User: The target is a TIGR03086 family protein from an Actinomycetes bacterium, possibly just one domain: MTVPDVVDDYRRATDAFGRRVALITGEQWGGSTPCTEWSVRDLVAHVLYEQLWIPPLVNGYTIFDVGDRLDGDQLGGDALGAWRRAQADVVKTIAIDGSLERIVNLSSGARSAADYLAEVTVDTLIHTWDLARAIGDDERLDDRLVRETLVAKCAEDEADFRLGGDDQSTLLSLFGRTP

The starting antibody Fv is: VH: DVQLQESGPSLVKPSQTLSLTCSVTGDSITSDLWSWIRKFPGNRLEYMGFVSSSGSTHYNPSLKSRISITRDTSKNQYYLDLNSVTTEDTATYYCANLSKFYWGQGTLVTVSA VL: DIVLTQSPATLSVTPGNSVSLSCRASQSVGKQLHWYQQKSHESPRLLIKYASTLESGIPSRFSGSGSGTDFTLSINSVETEDFGMYFCQQGFNLPVTFGGGTKLEIK

Computed backbone of the complex, before any changes:
Amino acid sequence: MTVPDVVDDYRRATDAFGRRVALITGEQWGGSTPCTEWSVRDLVAHVLYEQLWIPPLVNGYTIFDVGDRLDGDQLGGDALGAWRRAQADVVKTIAIDGSLERIVNLSSGARSAADYLAEVTVDTLIHTWDLARAIGDDERLDDRLVRETLVAKCAEDEADFRLGGDDQSTLLSLFGRTP
Amino acid sequence: DVQLQESGPSLVKPSQTLSLTCSVTGDSITSDLWSWIRKFPGNRLEYMGFVSSSGSTHYNPSLKSRISITRDTSKNQYYLDLNSVTTEDTATYYCANLSKFYWGQGTLVTVSA
Amino acid sequence: DIVLTQSPATLSVTPGNSVSLSCRASQSVGKQLHWYQQKSHESPRLLIKYASTLESGIPSRFSGSGSGTDFTLSINSVETEDFGMYFCQQGFNLPVTFGGGTKLEIK
């Protein structure tokens, strides 16, 4: 097992989520998701919002500096376009030499930009399954990302989560889903 | 009320490993970044490294492979190991959280034959 | 590494007068610059965070300004309790770095 490339992992996770966003039909936007408080539109808006925060935080702005500028409807009438622009902005930001060695300050605490990107990548991976289930698409996630995330989670918790199930079902259960 | 307290030997011989413990009360080391800082004679401060909420670490390149920072979340403690010390490692060592701005009281470690 | 250069190295002042301490970064740190006071045999005490935000419990005679590469700590009407060492610290890039310090002493 090689050390994960956080930039490549981010691209793969966000590409997979974007492919599902492209498949959402008009009536599906109001449908329910495995996140019981969220419609499909709410889910996509949440995941988009998480991406939009990456460039300002990696560039040294605080949560206070950004304020409420990212609040409100960021999806608009072209959700896939909004998603692709957000992904492109993140990729431009993290391509700058030294950007992953920056300190990012979240309300939950400080972390390196590399760790922050990895956290968003995992969140995006899990929500890709939520979206796929909600719209009736293929629920299979990227096998490499699933395994890398599960291995990292096992190492963090000092536990073996491989008991009797497949890797994807195990990972989803760790995040409170019933696959 | 958060408190950070350093403990460990005050005297270490050259070539040995300097080992320190930071005990944290009033906050959990399972969130945020938990750092080691040292202050040399002459008032120069140097960041040494941290351990994160996930258990990942960052080390100052100036210390290269000599440094190791670990933690025990059940004891709410984190640790510094600095290998192959010389007299130039004589300093006051602090544990600190630089995002919430917590500092321990510091412990002087002298490296002497 | 981002180098923080503090000037002057020593600043002598008569209590009641006002002073400014400088910290310059070798590259931009945005507003991720913090100021500490350290007296003999004590841990660093945070005064100003994020360039200009006064820490709770710190007297209002302390203030900070600047962004990017040039930062200033100002003390209006210095009191005898203010003498000691002052350090800046950047929290923008790893490794975290500190300035060399300014000693504030009685004239």
């Amino acid at each position: 097992m090689t050390v994960p490339d956080v930039v490549d992992d981010y691209r793969r996770a966000t590409d997979a989520f974007g492919r599902r966003v492209a498949l959402i039909t008009g009536e599906q936007w109001g449908g329910s998701t495995p996140c019981t408080e969220w419609s499909v539109r709410d889910l996509v808006a949440h995941v988009l919002y998480e991406q939009l925060w990456i460039p300002p935080l990696v560039n040294g702005y605080t949560i206070f500096d950004v304020g409420d500028r990212l609040d409100g409807d960021q999806l608009g009438g072209d959700a896939l376009g909004a998603w692709r622009r957000a992904q492109a902005d993140v990729v431009k930001t993290i391509a700058i030499d030294g950007s992953l060695e920056r300190i990012v300050n979240l309300s939950s605490g400080a972390r390196s930009a590399a760790d922050y990107l990895a956290e968003v990548t995992v969140d995006t991976l899990i929500h890709t399954w939520d979206l796929a289930r909600a719209i009736g698409d293929d629920e299979r996630l990227d096998d490499r990302l699933v395994r890398e995330t599960l291995v990292a989670k096992c190492a963090e918790d000092e536990a073996d989560f491989r008991l009797g199930g497949d890797d994807q079902s195990t990972l989803l259960s760790l995040f409170g889903r019933t696959p | 009320d958060v408190q950070l307290q350093e403990s460990g030997p005050s005297l270490v011989k050259p070539s040995q490993t300097l080992s320190l413990t930071c005990s944290v009360t009033g906050d959990s080391i399972t969130s945020d970044l938990w750092s080691w800082i040292r202050k040399f004679p002459g008032n120069r401060l140097e960041y040494m490294g941290f351990v994160s909420s996930s258990g990942s670490t960052h080390y100052n390149p100036s210390l290269k492979s000599r440094i190791s920072i670990t933690r025990d979340t059940s004891k709410n403690q984190y640790y510094l190991d600095l290998n192959s010390v010389t007299t130039e490692d004589t300093a006051t060592y602090y544990c600190a959280n630089l995002s919430k701005f917590y500092w321990g009281q510091g412990t002087l470690v002298t490296v002497s034959a | 590494d981002i180098v923080l250069t503090q000037s002057p190295a020593t600043l002598s002042v008569t209590p009641g007068n006002s002073v400014s301490l400088s910290c310059r970064a070798s590259q931009s740190v945005g507003k991720q610059l913090h100021w500490y006071q350290q007296k003999s045999h004590e841990s660093p005490r945070l005064l100003i965070k994020y360039a200009s935000t006064l820490e709770s419990g710190i007297p209002s005679r302390f203030s900070g300004s600047g962004s990017g590469t040039d930062f200033t700590l100002s003390i209006n009407s210095v009191e005898t309790e203010d003498f000691g060492m002052y350090f800046c610290q950047q929290g923008f890039n790893l490794p975290v770095t500190f300035g060399g310090g300014t000693k504030l002493e009685i004239k």

Where do they meet?

Advisor: All structures and binding outcomes here are computed, not measured. Numbering is sequential along each chain, and residues without VH or VL belong to the target.

VL F92 and VL L94 make backbone hydrogen bonds with strand residue I103 and helix residue E101. VL Q32 hydrogen-bonds to N105 and the G60 backbone. VH D32 and VH L33 cover G109, A110 and R111, while VH S54 and VH S56 meet helix residues E156 and D115.

User: What does VL Q32N do in CDR-L1?

Advisor: Predicted affinity decreases sharply. Asparagine is one carbon shorter and may not reach glutamine's partners, but no reliable pose emerges to confirm this.

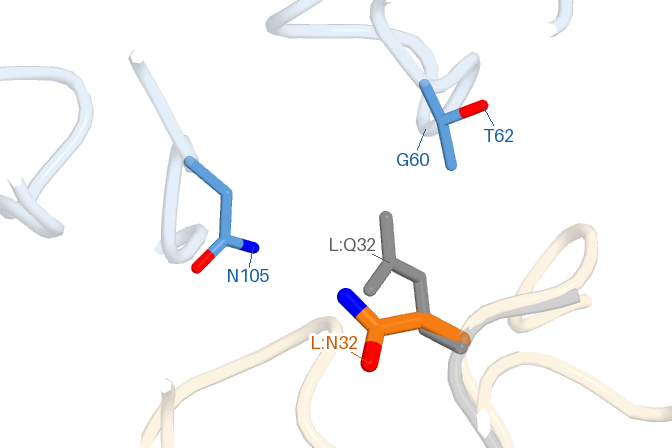
VL Q32N near G60, T62 and N105, with the old side chain gray, the new one orange and target residues blue. Only one of the repeated predictions is pictured each time, with dashes for its possible hydrogen bonds; only those that persist from model to model count as bonds in the text.

User: And VH S56R in CDR-H2?

Advisor: It is inferior by the score. Serine hydrogen-bonds to D115, and although arginine could pair with that acid, it may be too long. Its placement is uncertain.

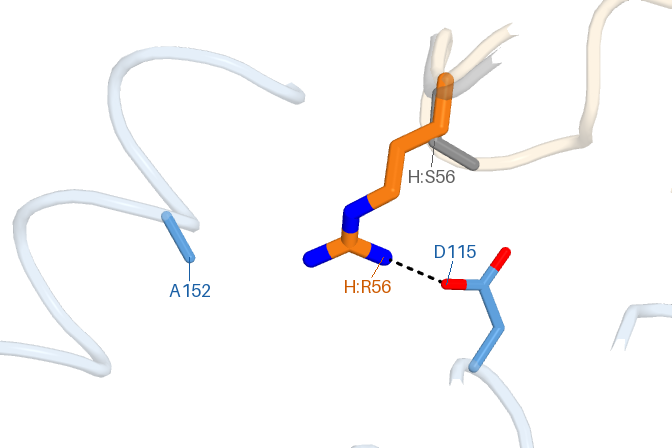
VH S56R with D115 and A152.

User: What about VL Q32H+G91F?

Advisor: Predicted affinity increases, making this the parent. Histidine keeps the G60 backbone bond and rests against G60, but drops the N105 bond. In CDR-L3, phenylalanine packs against I103, which glycine only grazes, plausibly burying hydrophobic surface. Elsewhere, VH T73 gains a hydrogen bond to E158 and VL N93 meets E101 and R102, while VL Y50 leaves T62. Neither mutation can be credited alone.

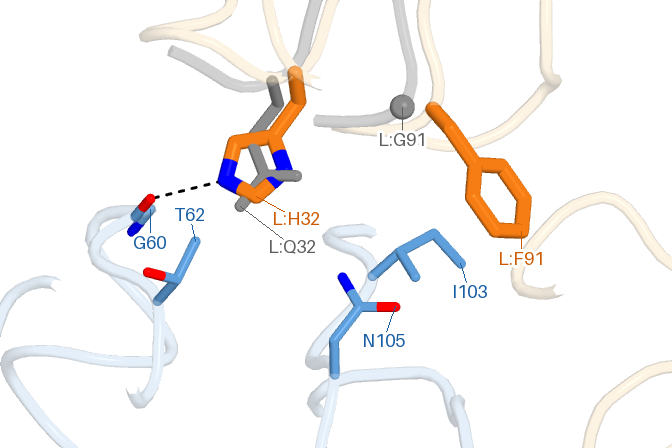
VL Q32H+G91F with G60, T62, I103 and N105.

User: How does VH S54T fare in CDR-H2?

Advisor: It is about level by the score, so the parent stays. Threonine lies against E156 as serine does, and VL N93 loses its E101 contact at no evident cost.

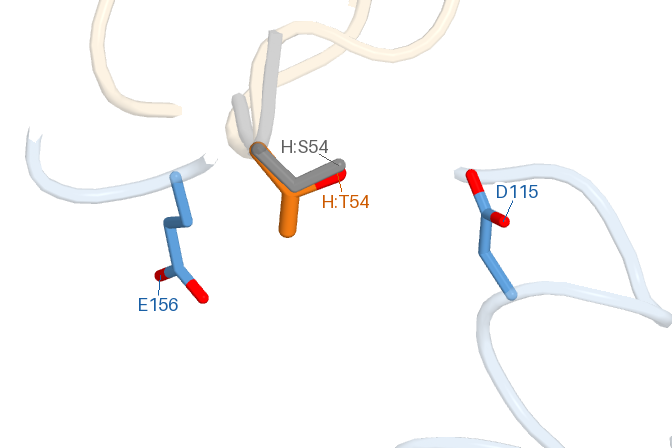
VH S54T with D115 and E156.

User: And VL N93M in CDR-L3?

Advisor: This mutant is superior by the score and becomes the parent. Asparagine touches E101 and R102, whereas methionine here touches just R102. It may suit the aliphatic part of that arginine better, though the contacts alone don't explain the gain.

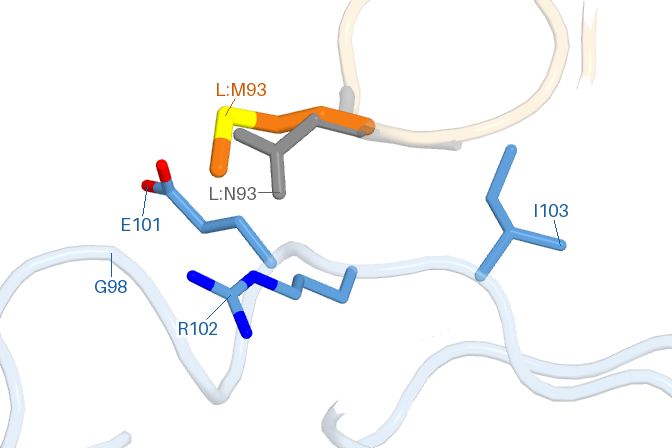
VL N93M with G98, E101, R102 and I103.

User: What happens next door with VL L94E?

Advisor: Predicted affinity decreases. The backbone bond to E101 survives, but leucine's packing against E101 and I103 disappears. A carboxylate probably fits poorly between an acid and a hydrophobic side chain.

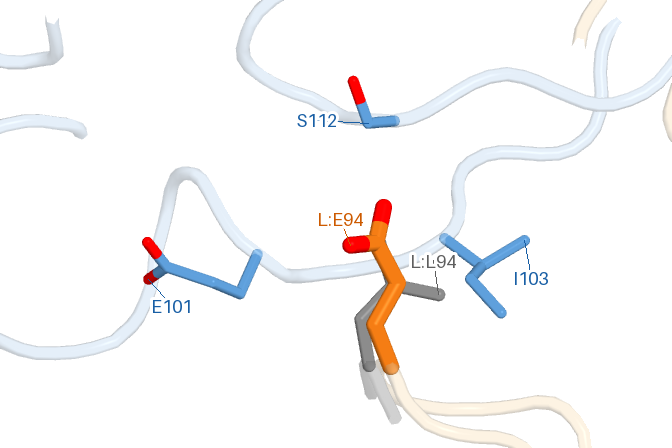
VL L94E with E101, I103 and S112.

User: What about VH S52R+VL M93R?

Advisor: The pair is far inferior by the score, with no dependable pose. In the parent, VH S52 in CDR-H2 skims D115 and VL M93 rests on R102. Crowding at the first position or charge repulsion at the second could be responsible.

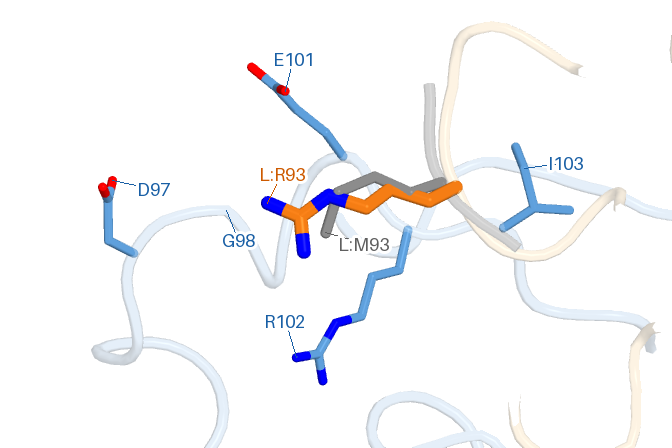
VL M93R with D97, G98, E101, R102 and I103.

User: And VL F91Y+M93P?

Advisor: Predicted affinity decreases steeply, and the pose is unresolved. Tyrosine adds a hydroxyl where phenylalanine sits against I103 and A110. Proline replaces the methionine on R102 and may distort the loop between its two backbone bonds to the target. Either could be costly.

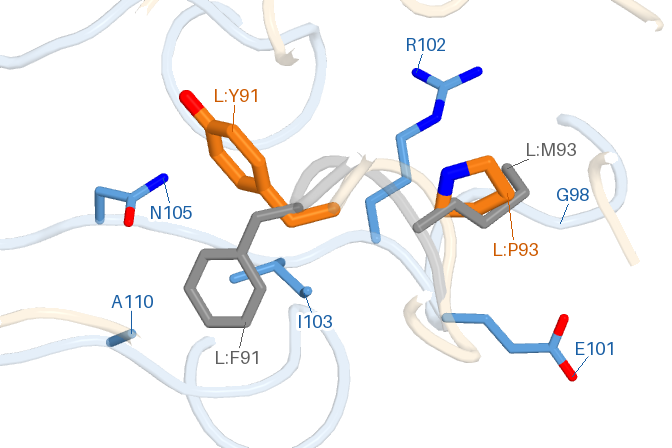
VL F91Y+M93P laid onto the earlier design's pose, with G98, E101, R102, I103, N105 and A110.

User: How does VH S54P+VL F92T compare?

Advisor: By the score, it is inferior. Proline only brushes D115 and E156, loosening serine's contact with E156. Threonine retains the backbone bond to I103 but lacks the ring's packing on R102. Both losses may contribute.

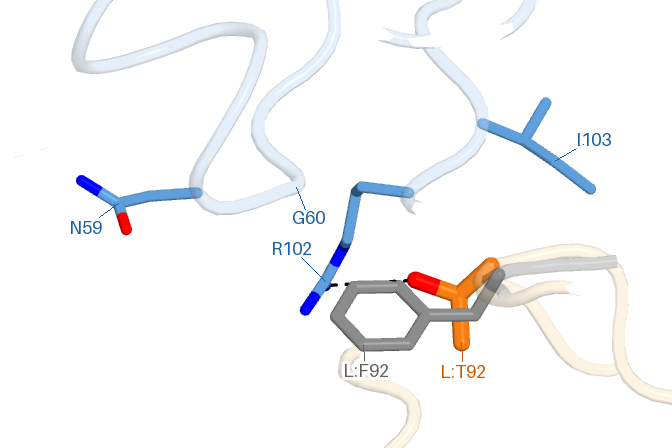
VL F92T with N59, G60, R102 and I103.

User: What does VH L33M do in CDR-H1?

Advisor: Predicted affinity increases, and this becomes the parent. Both side chains lie against A110 and R111, so no new partner explains it. Flexible, unbranched methionine may simply fit that strand more closely.

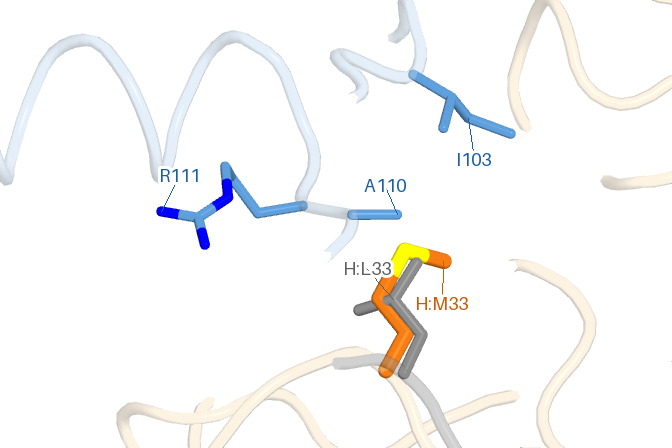
VH L33M with I103, A110 and R111.

User: And VL K31H+V96W?

Advisor: This mutant is much inferior by the score and has no trustworthy pose. VL K31 in CDR-L1 has no consistent target contact, and VL V96 in CDR-L3 only grazes I103. Tryptophan might crowd the interface, but the two effects cannot be separated.

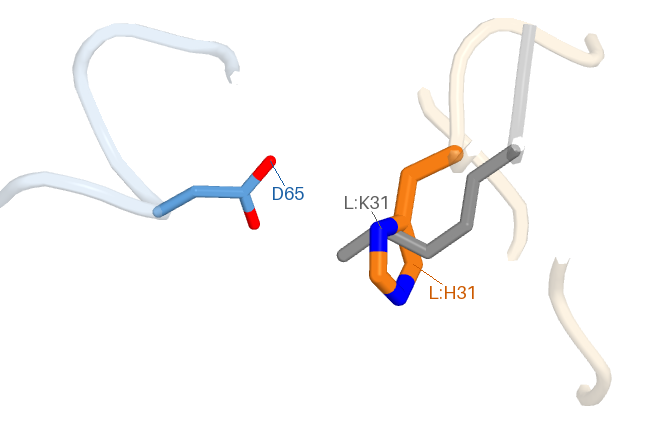
VL K31H with D65.

User: What about VL L94F?

Advisor: There is a large decrease in predicted affinity. The ring keeps I103 and reaches S112, but holds E101 only through the backbone bond. VH M33 loses R111, while framework residues VH R71 and VH T73 lose a salt bridge and a backbone hydrogen bond to E158, respectively. The extra bulk may shift the whole Fv.

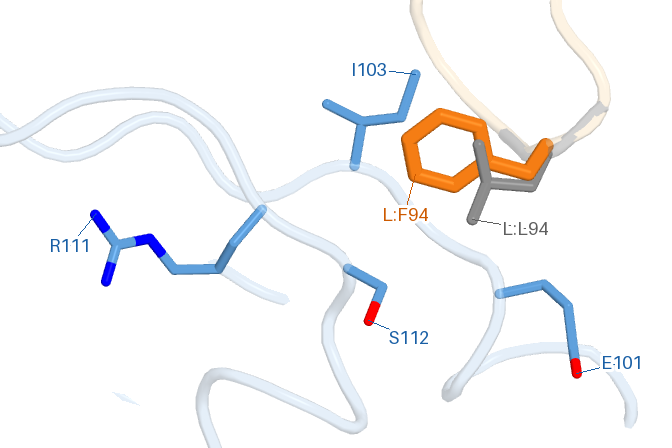
VL L94F with E101, I103, R111 and S112.

User: How about VH S52D+VL F92Y?

Advisor: Predicted affinity decreases. Aspartate gains a salt bridge with R111, but brings its negative charge near D115. Tyrosine keeps phenylalanine's contacts and adds a hydrogen bond with R102 involving the backbone. VH S54 trades E156 for R111, VH S56 loses its D115 bond, and VH R71 loses its bond to the E156 backbone. These disruptions may outweigh the new bonds, though neither mutation is isolated.

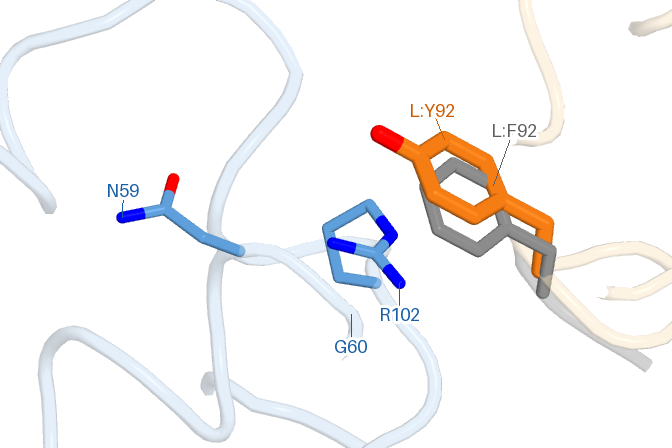
VL F92Y with N59, G60 and R102.

User: And VL L94M?

Advisor: It is inferior by the score. Methionine keeps leucine's contacts and adds S112, yet VH S56 loses its D115 bond, and the E158 salt bridge and backbone bond go too. As with phenylalanine, reaching S112 may displace VH.

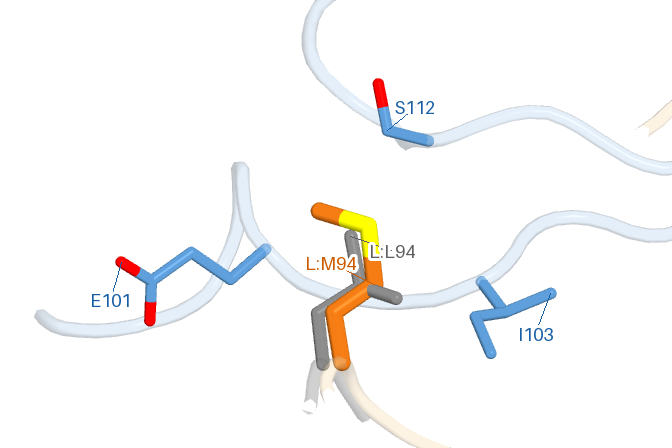
VL L94M with E101, I103 and S112.

User: What does VH S56Y do?

Advisor: Predicted affinity decreases greatly. Tyrosine leans on D115 instead of hydrogen-bonding to it. VH S52 takes over that bond, but VH S54 leaves E156, and VH R71 loses both E156 and E158. Together with the arginine result, this suggests there is little room here.

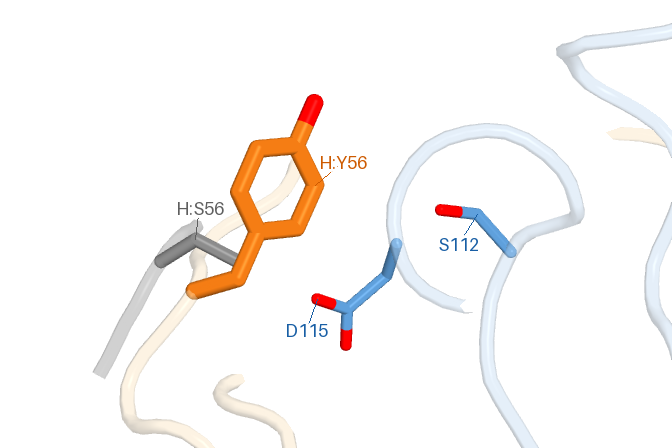
VH S56Y with S112 and D115.

User: And VH S31T in CDR-H1?

Advisor: Predicted affinity is essentially unchanged, so the parent stays. Both residues only skim loop residue S108, probably leaving the added methyl little to do.

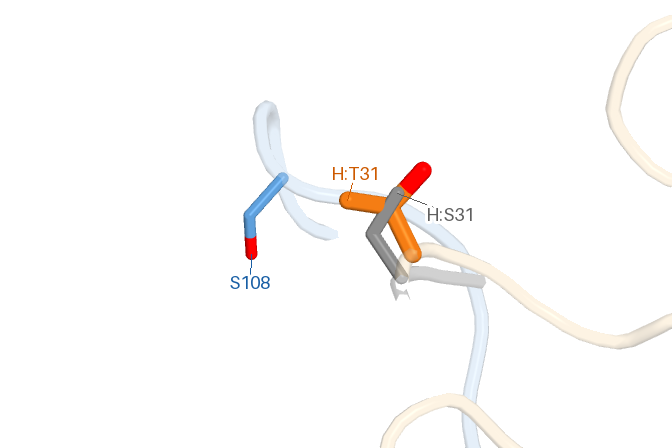
VH S31T with S108.

User: Which design is best overall?

Advisor: The one carrying VH L33M and VL Q32H+G91F+N93M. It is far superior to the start by the score, with a confidently predicted interface: VH: DVQLQESGPSLVKPSQTLSLTCSVTGDSITSDMWSWIRKFPGNRLEYMGFVSSSGSTHYNPSLKSRISITRDTSKNQYYLDLNSVTTEDTATYYCANLSKFYWGQGTLVTVSA VL: DIVLTQSPATLSVTPGNSVSLSCRASQSVGKHLHWYQQKSHESPRLLIKYASTLESGIPSRFSGSGSGTDFTLSINSVETEDFGMYFCQQFFMLPVTFGGGTKLEIK

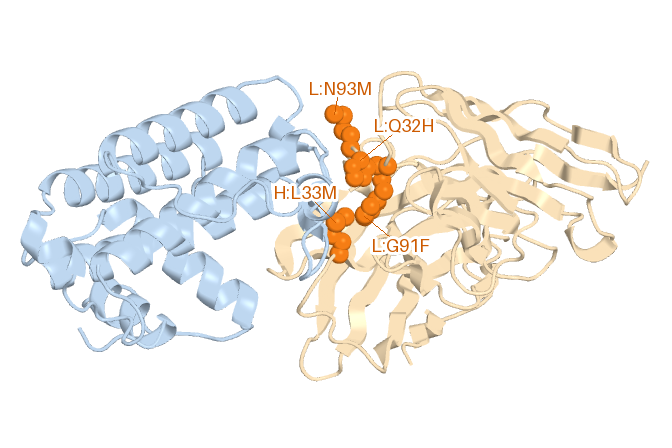
The whole final complex, with the target pale blue, the binder pale orange and side chains that differ from the start as orange spheres.

User: So what does this target want from a binder?

Advisor: The predictions favor a CDR-L3 that bonds through its backbone to E101 and I103 and covers that region with nonpolar side chains: phenylalanine at VL 91 and 92, methionine at VL 93 and leucine at VL 94. Histidine at VL 32 holds the G60 backbone, though its benefit is seen only alongside VL F91.

In VH, they favor methionine at 33 against A110 and R111, with VH D32 bonding to the A110 backbone. Small polar residues suit the acidic patch: serine at VH 56 for D115, and serine or threonine at VH 54 for E156. VH R71 and VH T73 engage E158, despite the like charge of nearby VH D72.

They disfavor bulk at VH 56, shortening VL 32 to asparagine, and acidic, aromatic or longer side chains at VL 94. A new contact tends not to pay when existing ones around D115, E156 and E158 are lost.